Biochemist: The site mixes greasy and charged side chains across helix and loop, so a binder must cover the grease without burying an unpaired charge. Our target is the mRNA interferase MazF from unclassified Candidatus Kentron, and our binder is a nanobody.

Target sequence: MPSMTTYNFGDVVLVGFPFTDLQTTKKRPAVVISRKTYQQNRPDVILMAVTSRIRQPLATGEAMLKDWQVAGLARPSVLKPLIATLEQRRIVKVMGRLSVADMADLDVLIQTILGNSPHE

Starting nanobody: QVQLVESGGGLVQAGGSLRLSCTASGYSGSFSSMAWYRQAPGKERELVAAISVKLRTEYADSVKGRFTISRDNTKNTVSLQMDSLKPEDTAVYYCNARVYDARTGRRIDFWGQGTQVTVSS

In silico complex, binder last:
């Protein structure tokens, strides 16, 4: 059986991005949105981007993280509707975890973005 | 109009227990999260515990293992079981409920008026 590190929904992780201006050493925060059972059966994790570049008003699909300090982020930050599947080995470390209030907002945000609900 | 009403506060000796309850009225939907905050004299209001509509929970380090948050989504009720109470738990406890609209990014927080908890030695 393969043994793989798994992450919780709402974990804030630091990842190496292999693109954007062709520099692969840049590391960015992201939030884990895939469930553990997905991660146990694949070498991948599904992540939602976090950025400290905040523009008001927020666009559809963005959410301000109220409790960014508790989550281990250095600056006020926004969830963006940039979702990517990355290899688990690209995760550098766990920075923290979203507060329950912010995780609840993330749950609502995902439900709004993805078309798996009959309420479209 | 949304109203949050707390109950269950009072005076208790150290080591004792209390159960706080908060019911929301005037709202037919679900709150994305509900929480208990507390404020002691001369201190800032602090989070005690939070619970999402999906029952994910969070606790302040000072109350982990002693306090248990729960919610009843059908009644829009949140409760806080407080065991092994200490004098430093003395504070006004406030119920909070949040509605979040991801389409607009709007957040609305509703607050109760607070209930006093006093823990004597």
């Amino acid at each position: 059986m393969p043994s793989m590190t798994t992450y919780n929904f709402g974990d804030v992780v630091l990842v190496g991005f292999p693109f954007t201006d062709l520099q692969t050493t840049k590391k960015r925060p992201a939030v884990v949105i895939s469930r553990k059972t997905y991660q146990q059966n694949r070498p991948d994790v599904i992540l939602m981007a976090v950025t400290s570049r905040i523009r008001q008003p927020l666009a559809t699909g963005e959410a301000m993280l109220k409790d960014w300090q508790v989550a281990g982020l250095a600056r006020p930050s926004v969830l963006k509707p940039l979702i990517a599947t990355l290899e688990q080995r690209r995760i550098v470390k766990v920075m923290g975890r979203l507060s329950v209030a912010d995780m609840a907002d993330l749950d609502v945000l995902i439900q709004t973005i993805l078309g798996n609900s009959p309420h479209e | 109009q949304v109203q949050l009403v707390e109950s269950g506060g009072g005076l208790v000796q150290a080591g004792g227990s209390l159960r706080l309850s908060c019911t929301a009225s005037g709202y037919s939907g679900s709150f994305s999260s509900m929480a208990w905050y507390r404020q002691a004299p001369g201190k800032e209001r602090e989070l005690v515990a939070a619970i999402s509509v999906k029952l994910r929970t969070e606790y302040a380090d000072s109350v982990k293992g002693r306090f248990t948050i729960s919610r009843d989504n059908t009644k829009n009720t949140v409760s806080l079981q407080m065991d092994s109470l200490k004098p430093e738990d003395t504070a006004v406890y406030y119920c909070n409920a949040r509605v979040y609209d991801a389409r607009t990014g709007r957040r609305i927080d509703f607050w109760g008026q607070g209930t006093q908890v006093t823990v004597s030695s």

Structural biologist: Every structure and binding effect here is computed, not measured. Numbering is sequential along each chain, with no antibody scheme. Each candidate makes swaps in the parent, the best binder so far. That is initially the starting nanobody, which has no reliable predicted pose.

Biochemist: Does S52->T + Y100->L + D109->N enhance binding?

Structural biologist: No, predicted binding is about the same, so the parent stays. In this model, the binder's T52 in CDR2 rests on target A104, and its L100 in CDR3 meets target A63, D105 and V108. Binder N109 makes no lasting contact. These contacts don't explain the lack of gain.

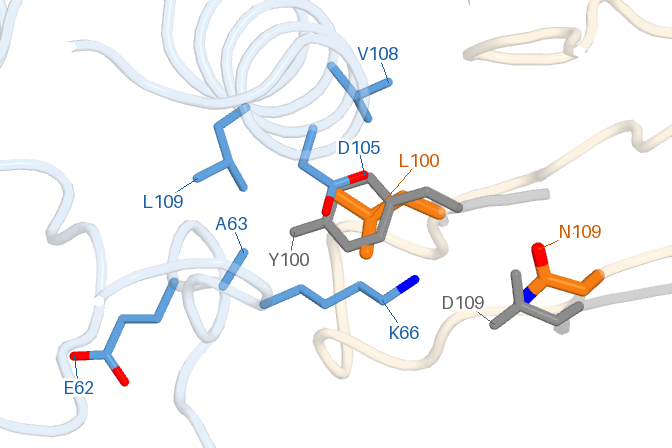
Y100->L + D109->N near target A63, D105 and V108, with old side chains gray, new ones orange and target residues blue. These views use one predicted model apiece and draw its polar contacts as dashes; the discussion ignores those that don't recur across predictions.

Biochemist: After Y100->L + A102->G, how well does it bind?

Structural biologist: Far better, by prediction, and this becomes the parent. A defined pose appears, with binder L100 against target A63, D105, V108 and L109, a largely nonpolar patch suited to leucine. Binder G102 forms a backbone-to-backbone hydrogen bond with target G61. Leucine brought no gain in the previous combination, so glycine may help CDR3 settle, though neither swap is isolated.

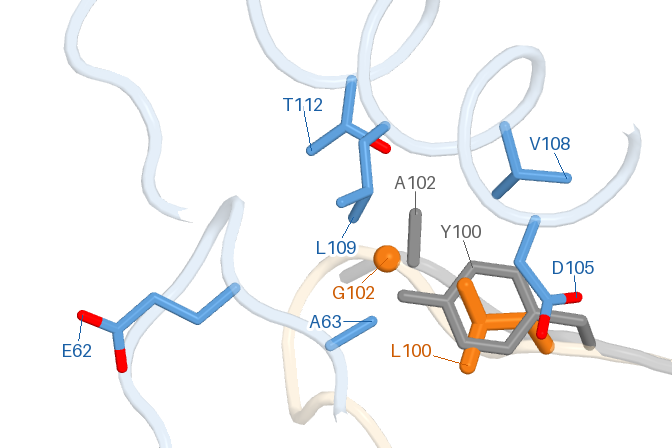
Y100->L + A102->G beside target A63, D105, V108 and L109.

Biochemist: I'm thinking about S33->D + R107->N. Worth it?

Structural biologist: Probably not; binding is predicted to fall sharply, with no dependable pose. In the parent, binder R107 in CDR3 forms a salt bridge with target D105 and a hydrogen bond to the target's M64 backbone. Asparagine is shorter and uncharged. Binder S33 in CDR1 grazes target A101 and A104, probably poor company for a carboxylate.

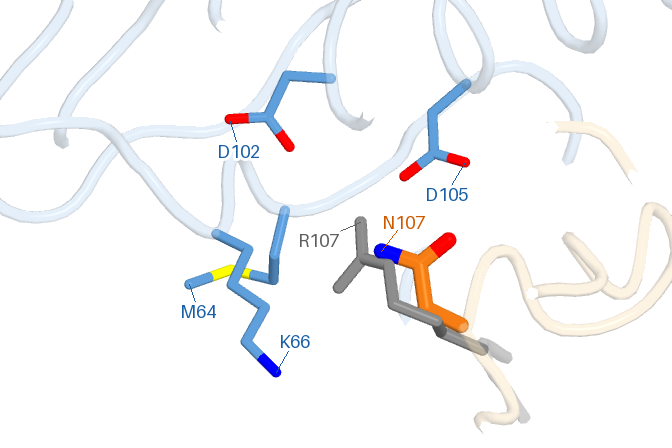
R107->N laid onto the parent's pose, near target M64, D102 and D105.

Biochemist: Does L100->D + G105->P improve binding?

Structural biologist: No, it greatly reduces predicted binding, and the pose becomes uncertain. Aspartate would replace the binder's leucine packing with a negative charge near target D105. Binder G105 only brushes target L58 and E62, but proline could restrict the CDR3 backbone. Either might be responsible.

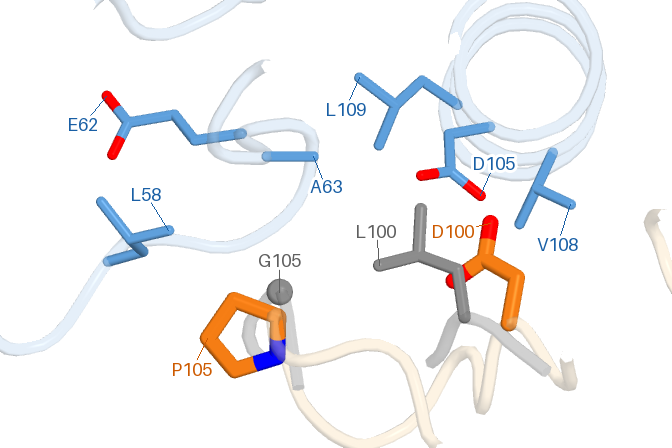
L100->D + G105->P laid onto the parent's pose, near target L58, E62, D105 and V108.

Biochemist: How does the binder fare after G102->R + R107->K?

Structural biologist: Probably much less well, with no trustworthy pose. Arginine adds bulk where the binder's backbone meets target G61. Lysine keeps the charge at binder 107, but lacks the broad guanidinium group that may let arginine engage both target D105 and the M64 backbone.

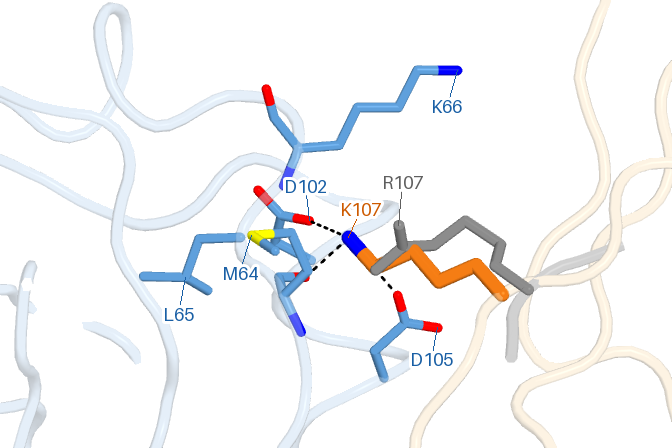
R107->K near target M64, D102 and D105.

Biochemist: Is R98->Q + R103->Y + I108->T worth making?

Structural biologist: Probably, yes. A gain is predicted, and all three CDR3 swaps carry forward. Binder R98 had salt bridges with target D102 and D105 but sat near the like charge of target K66. Neutral glutamine hydrogen-bonds to K66, D105 and the A101 backbone, while binder R107 picks up target D102.

Binder Y103 keeps a backbone hydrogen bond to target T60 and adds packing on T60 and T112. Binder 108 has no steady contact before or after. Less repulsion and more packing could both contribute.

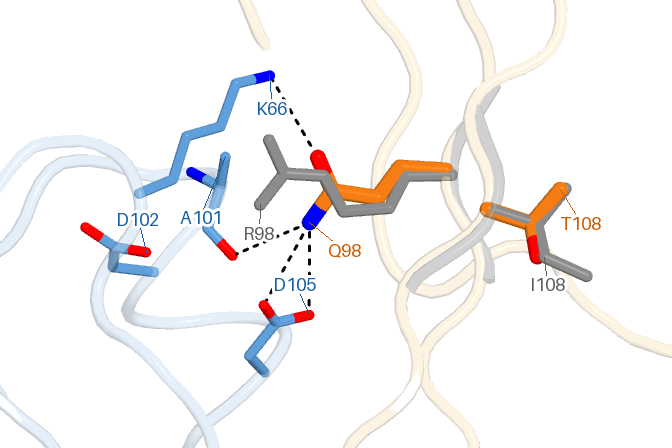
R98->Q + I108->T with target K66, A101, D102 and D105.

Biochemist: Does Q98->N + G105->W strengthen binding?

Structural biologist: No, predicted binding is much weaker. The shorter asparagine holds only target K66. Tryptophan packs against target T60, G61, L109 and T112, but binder G102 loses its bond to G61, and binder Y103 its bond and packing with T60. The large ring seems to displace the loop's existing grip.

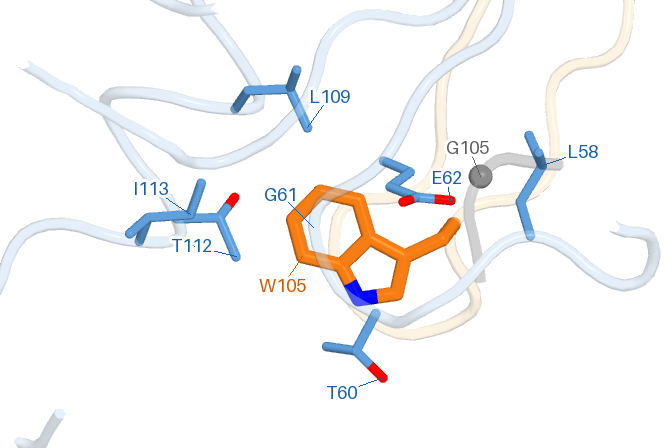
G105->W among target T60, G61, L109 and T112.

Biochemist: After K54->G + R56->Y + V99->T, how well does it bind?

Structural biologist: Probably far less well. In CDR2, binder K54 lay against target D107, while binder R56 formed a salt bridge with it and packed on target F9 and M103. Of those contacts, only tyrosine's with M103 survives. Binder 99 makes no steady contact either way, though binder Q98 loses its bond to target A101. Removing both positive charges beside D107 is a plausible cause.

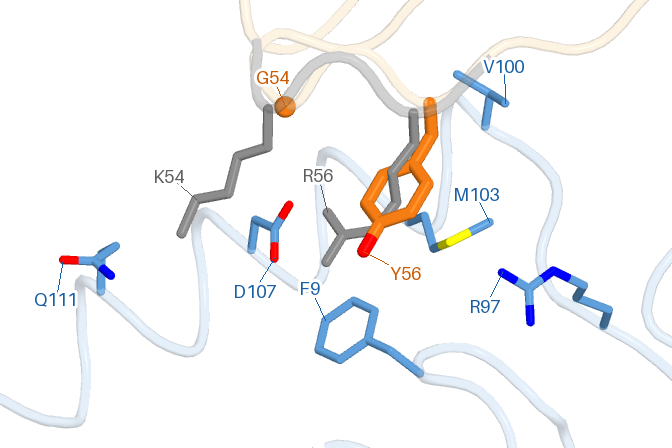
R56->Y + K54->G near target F9, M103 and D107.

Biochemist: What about S32->M + T104->V? Worth it?

Structural biologist: Probably not; a large drop is predicted, and no pose is convincing. Binder S32 sat against target A104, where methionine may be too long. Binder T104 only skims target L58, and valine is similar in size but lacks the hydroxyl. The contacts don't settle which matters.

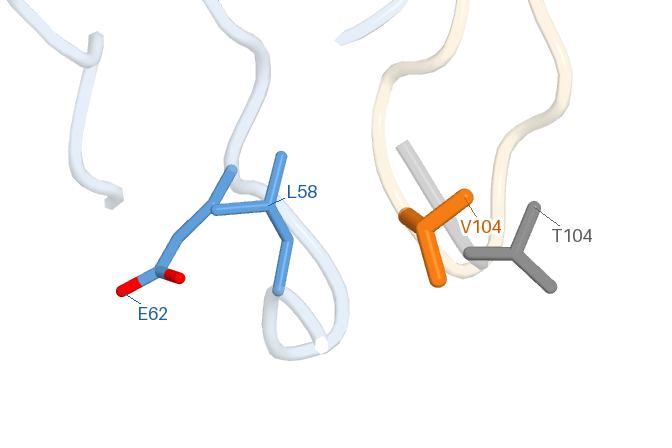
T104->V laid onto the parent's pose, near target L58 and E62.

Biochemist: Does S30->T + S33->Y enhance binding?

Structural biologist: Yes, it enhances predicted binding and becomes the parent. Where serine hardly reached the target, binder Y33 packs on target V100 and A101, suitably nonpolar partners for a ring. Binder 30 stays out of steady contact, so tyrosine is the likelier contributor. The gain comes despite binder S32, E58 and Q98 losing contacts with target A104, S99 and A101, respectively.

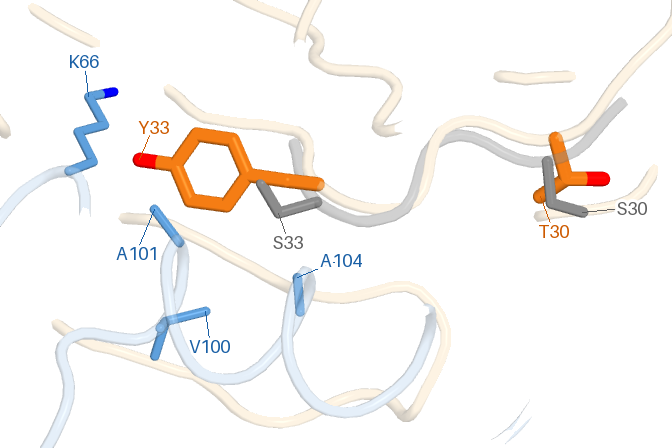
S33->Y + S30->T near target V100, A101 and A104.

Biochemist: With R56->M + G105->R, how well does it bind?

Structural biologist: Much less well, the prediction says. Methionine keeps target M103 but loses F9 and the salt bridge to D107, which binder K54 takes up. Binder R105 packs on target L58 and A59 and bonds to the L58 backbone. Meanwhile, binder L100 loses target A63 and L109, and binder S52 loses target A104. The new contacts may come at the cost of shifting established ones.

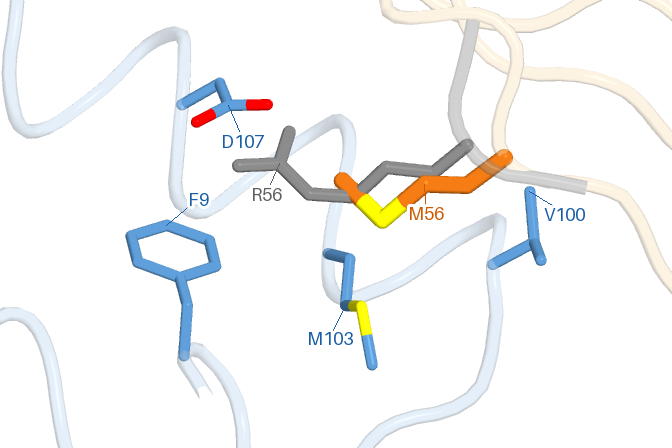
R56->M near target F9, M103 and D107.

Biochemist: I'm considering G102->V + T104->I. Worth it?

Structural biologist: Probably not; binding is predicted to fall. Binder V102 keeps the backbone bond to target G61 and adds packing on target V108, L109 and T112. Binder I104 just brushes target L58, as threonine did, and binder R107 gains a salt bridge with target D102. The contacts don't explain the decline, though branched side chains might strain the loop.

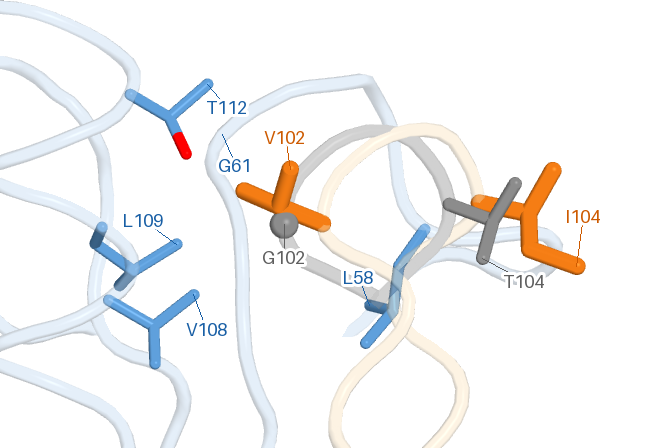
G102->V + T104->I near target L58, G61, V108 and L109.

Biochemist: Does Y33->S + Y103->E improve binding?

Structural biologist: No, it reduces predicted binding. Binder S33 merely grazes target A101 and A104, giving up the ring's packing. Binder E103 still bonds to target T60 through the backbone but no longer packs on T60 or T112. Binder S32, Q98 and R107 gain contacts, while S52 loses one. Losing both aromatic surfaces probably outweighs those gains.

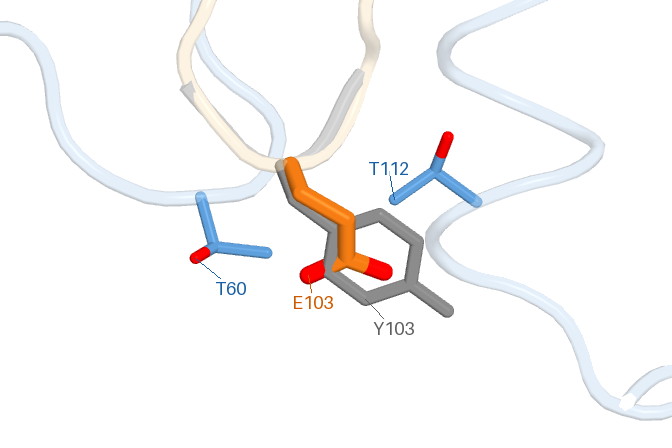
Y103->E beside target T60 and T112.

Biochemist: After K54->G + Y103->I + T104->E, how does it bind?

Structural biologist: Probably far less well, and the model finds no secure pose. Glycine removes the binder side chain lying on target D107, and isoleucine replaces the flat ring on target T60 and T112. Glutamate adds a charge near target L58. The blame can't be divided.

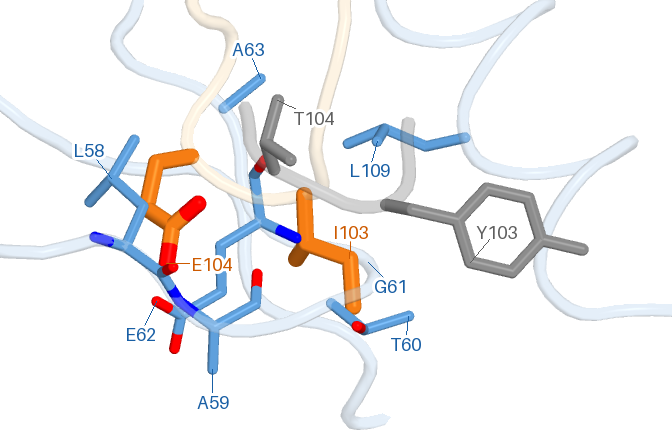
Y103->I + T104->E laid onto the parent's pose, near target L58, T60 and E62.

Biochemist: Would K54->R + G105->D be worth it?

Structural biologist: Probably not; predicted binding falls steeply, leaving no reliable pose. Arginine preserves the positive charge by target D107, while aspartate would sit near the acidic target E62. Proline, tryptophan and arginine at binder 105 also came with large predicted losses, so the loop may need glycine's small size or flexibility.

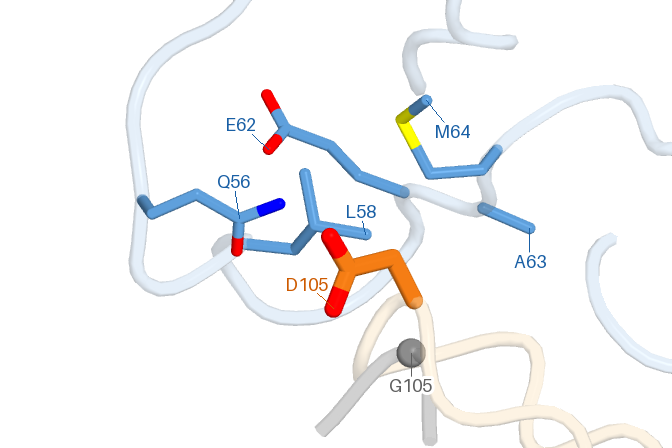
G105->D laid onto the parent's pose, near target L58 and E62.

Biochemist: Does Y33->F + R107->V enhance binding?

Structural biologist: No, it greatly reduces predicted binding, and the pose is unresolved. Phenylalanine keeps a ring that could cover target V100 and A101. Valine can make neither arginine's salt bridge with target D105 nor its bond to the target's M64 backbone. I suspect valine more, though a role for tyrosine's hydroxyl remains possible.

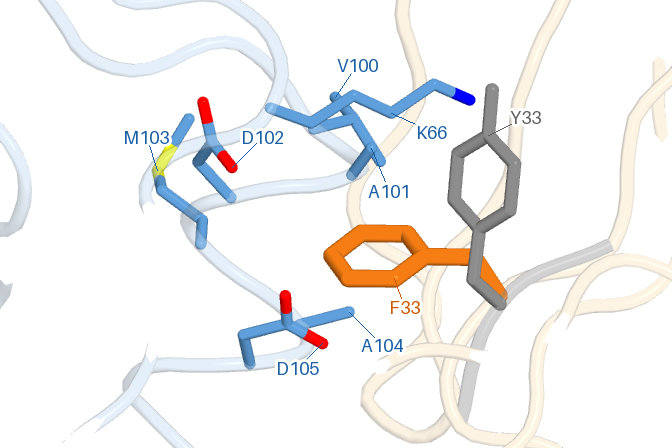
Y33->F laid onto the parent's pose, near target V100, A101 and A104.

Biochemist: After S52->L + R107->H, how well does it bind?

Structural biologist: Probably much less well. Binder L52 extends serine's contact with target A104 to V100 and M103, but the salt bridge to target D107 passes from binder R56 to K54. Binder H107 packs on target K66 and D105 and hydrogen-bonds to D105, without the salt bridge or the M64 bond. Arginine's combination of charge and reach appears hard to replace.

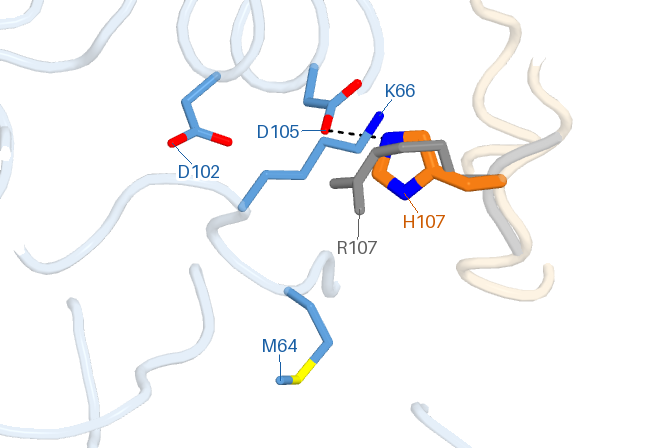
R107->H near target M64, K66 and D105.

Biochemist: Which design comes out best overall?

Structural biologist: The one carrying S30->T + S33->Y + R98->Q + Y100->L + A102->G + R103->Y + I108->T. It has a confidently modelled interface and is predicted to bind far better than the start.

Final nanobody: QVQLVESGGGLVQAGGSLRLSCTASGYSGTFSYMAWYRQAPGKERELVAAISVKLRTEYADSVKGRFTISRDNTKNTVSLQMDSLKPEDTAVYYCNAQVLDGYTGRRTDFWGQGTQVTVSS

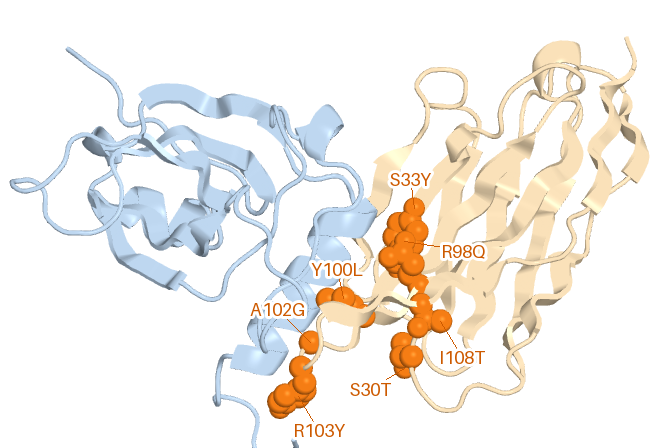
The whole final complex, with the target pale blue, the binder pale orange and side chains that differ from the start as orange spheres.

Biochemist: So what does this target want from a binder?

Structural biologist: The predictions favor nonpolar packing along the target's helix, with arginines meeting its acids. Binder L100 covers target A63, V108 and L109, and binder Y33 covers target V100 and A101. Binder R107 pairs with target D105 and reaches the M64 backbone, while binder R56 pairs with target D107 and lies on F9 and M103. In support, binder K54 rests on target D107, binder S52 on target A104, and binder A50 and E58 on target V100, with E58 also bonding to its backbone.

At the target's loop, they favor backbone hydrogen bonds from binder G102 and Y103 to target G61 and T60, with the ring covering target T60 and T112. Neutral glutamine at binder 98 may suit the neighboring target K66.

They argue against replacing binder R56 or R107, enlarging binder G102 or G105, and putting acids beside the target's nonpolar or acidic patches. These swaps all came in combinations, so each rule is an inference, and added contacts alone are no reason to expect tighter binding.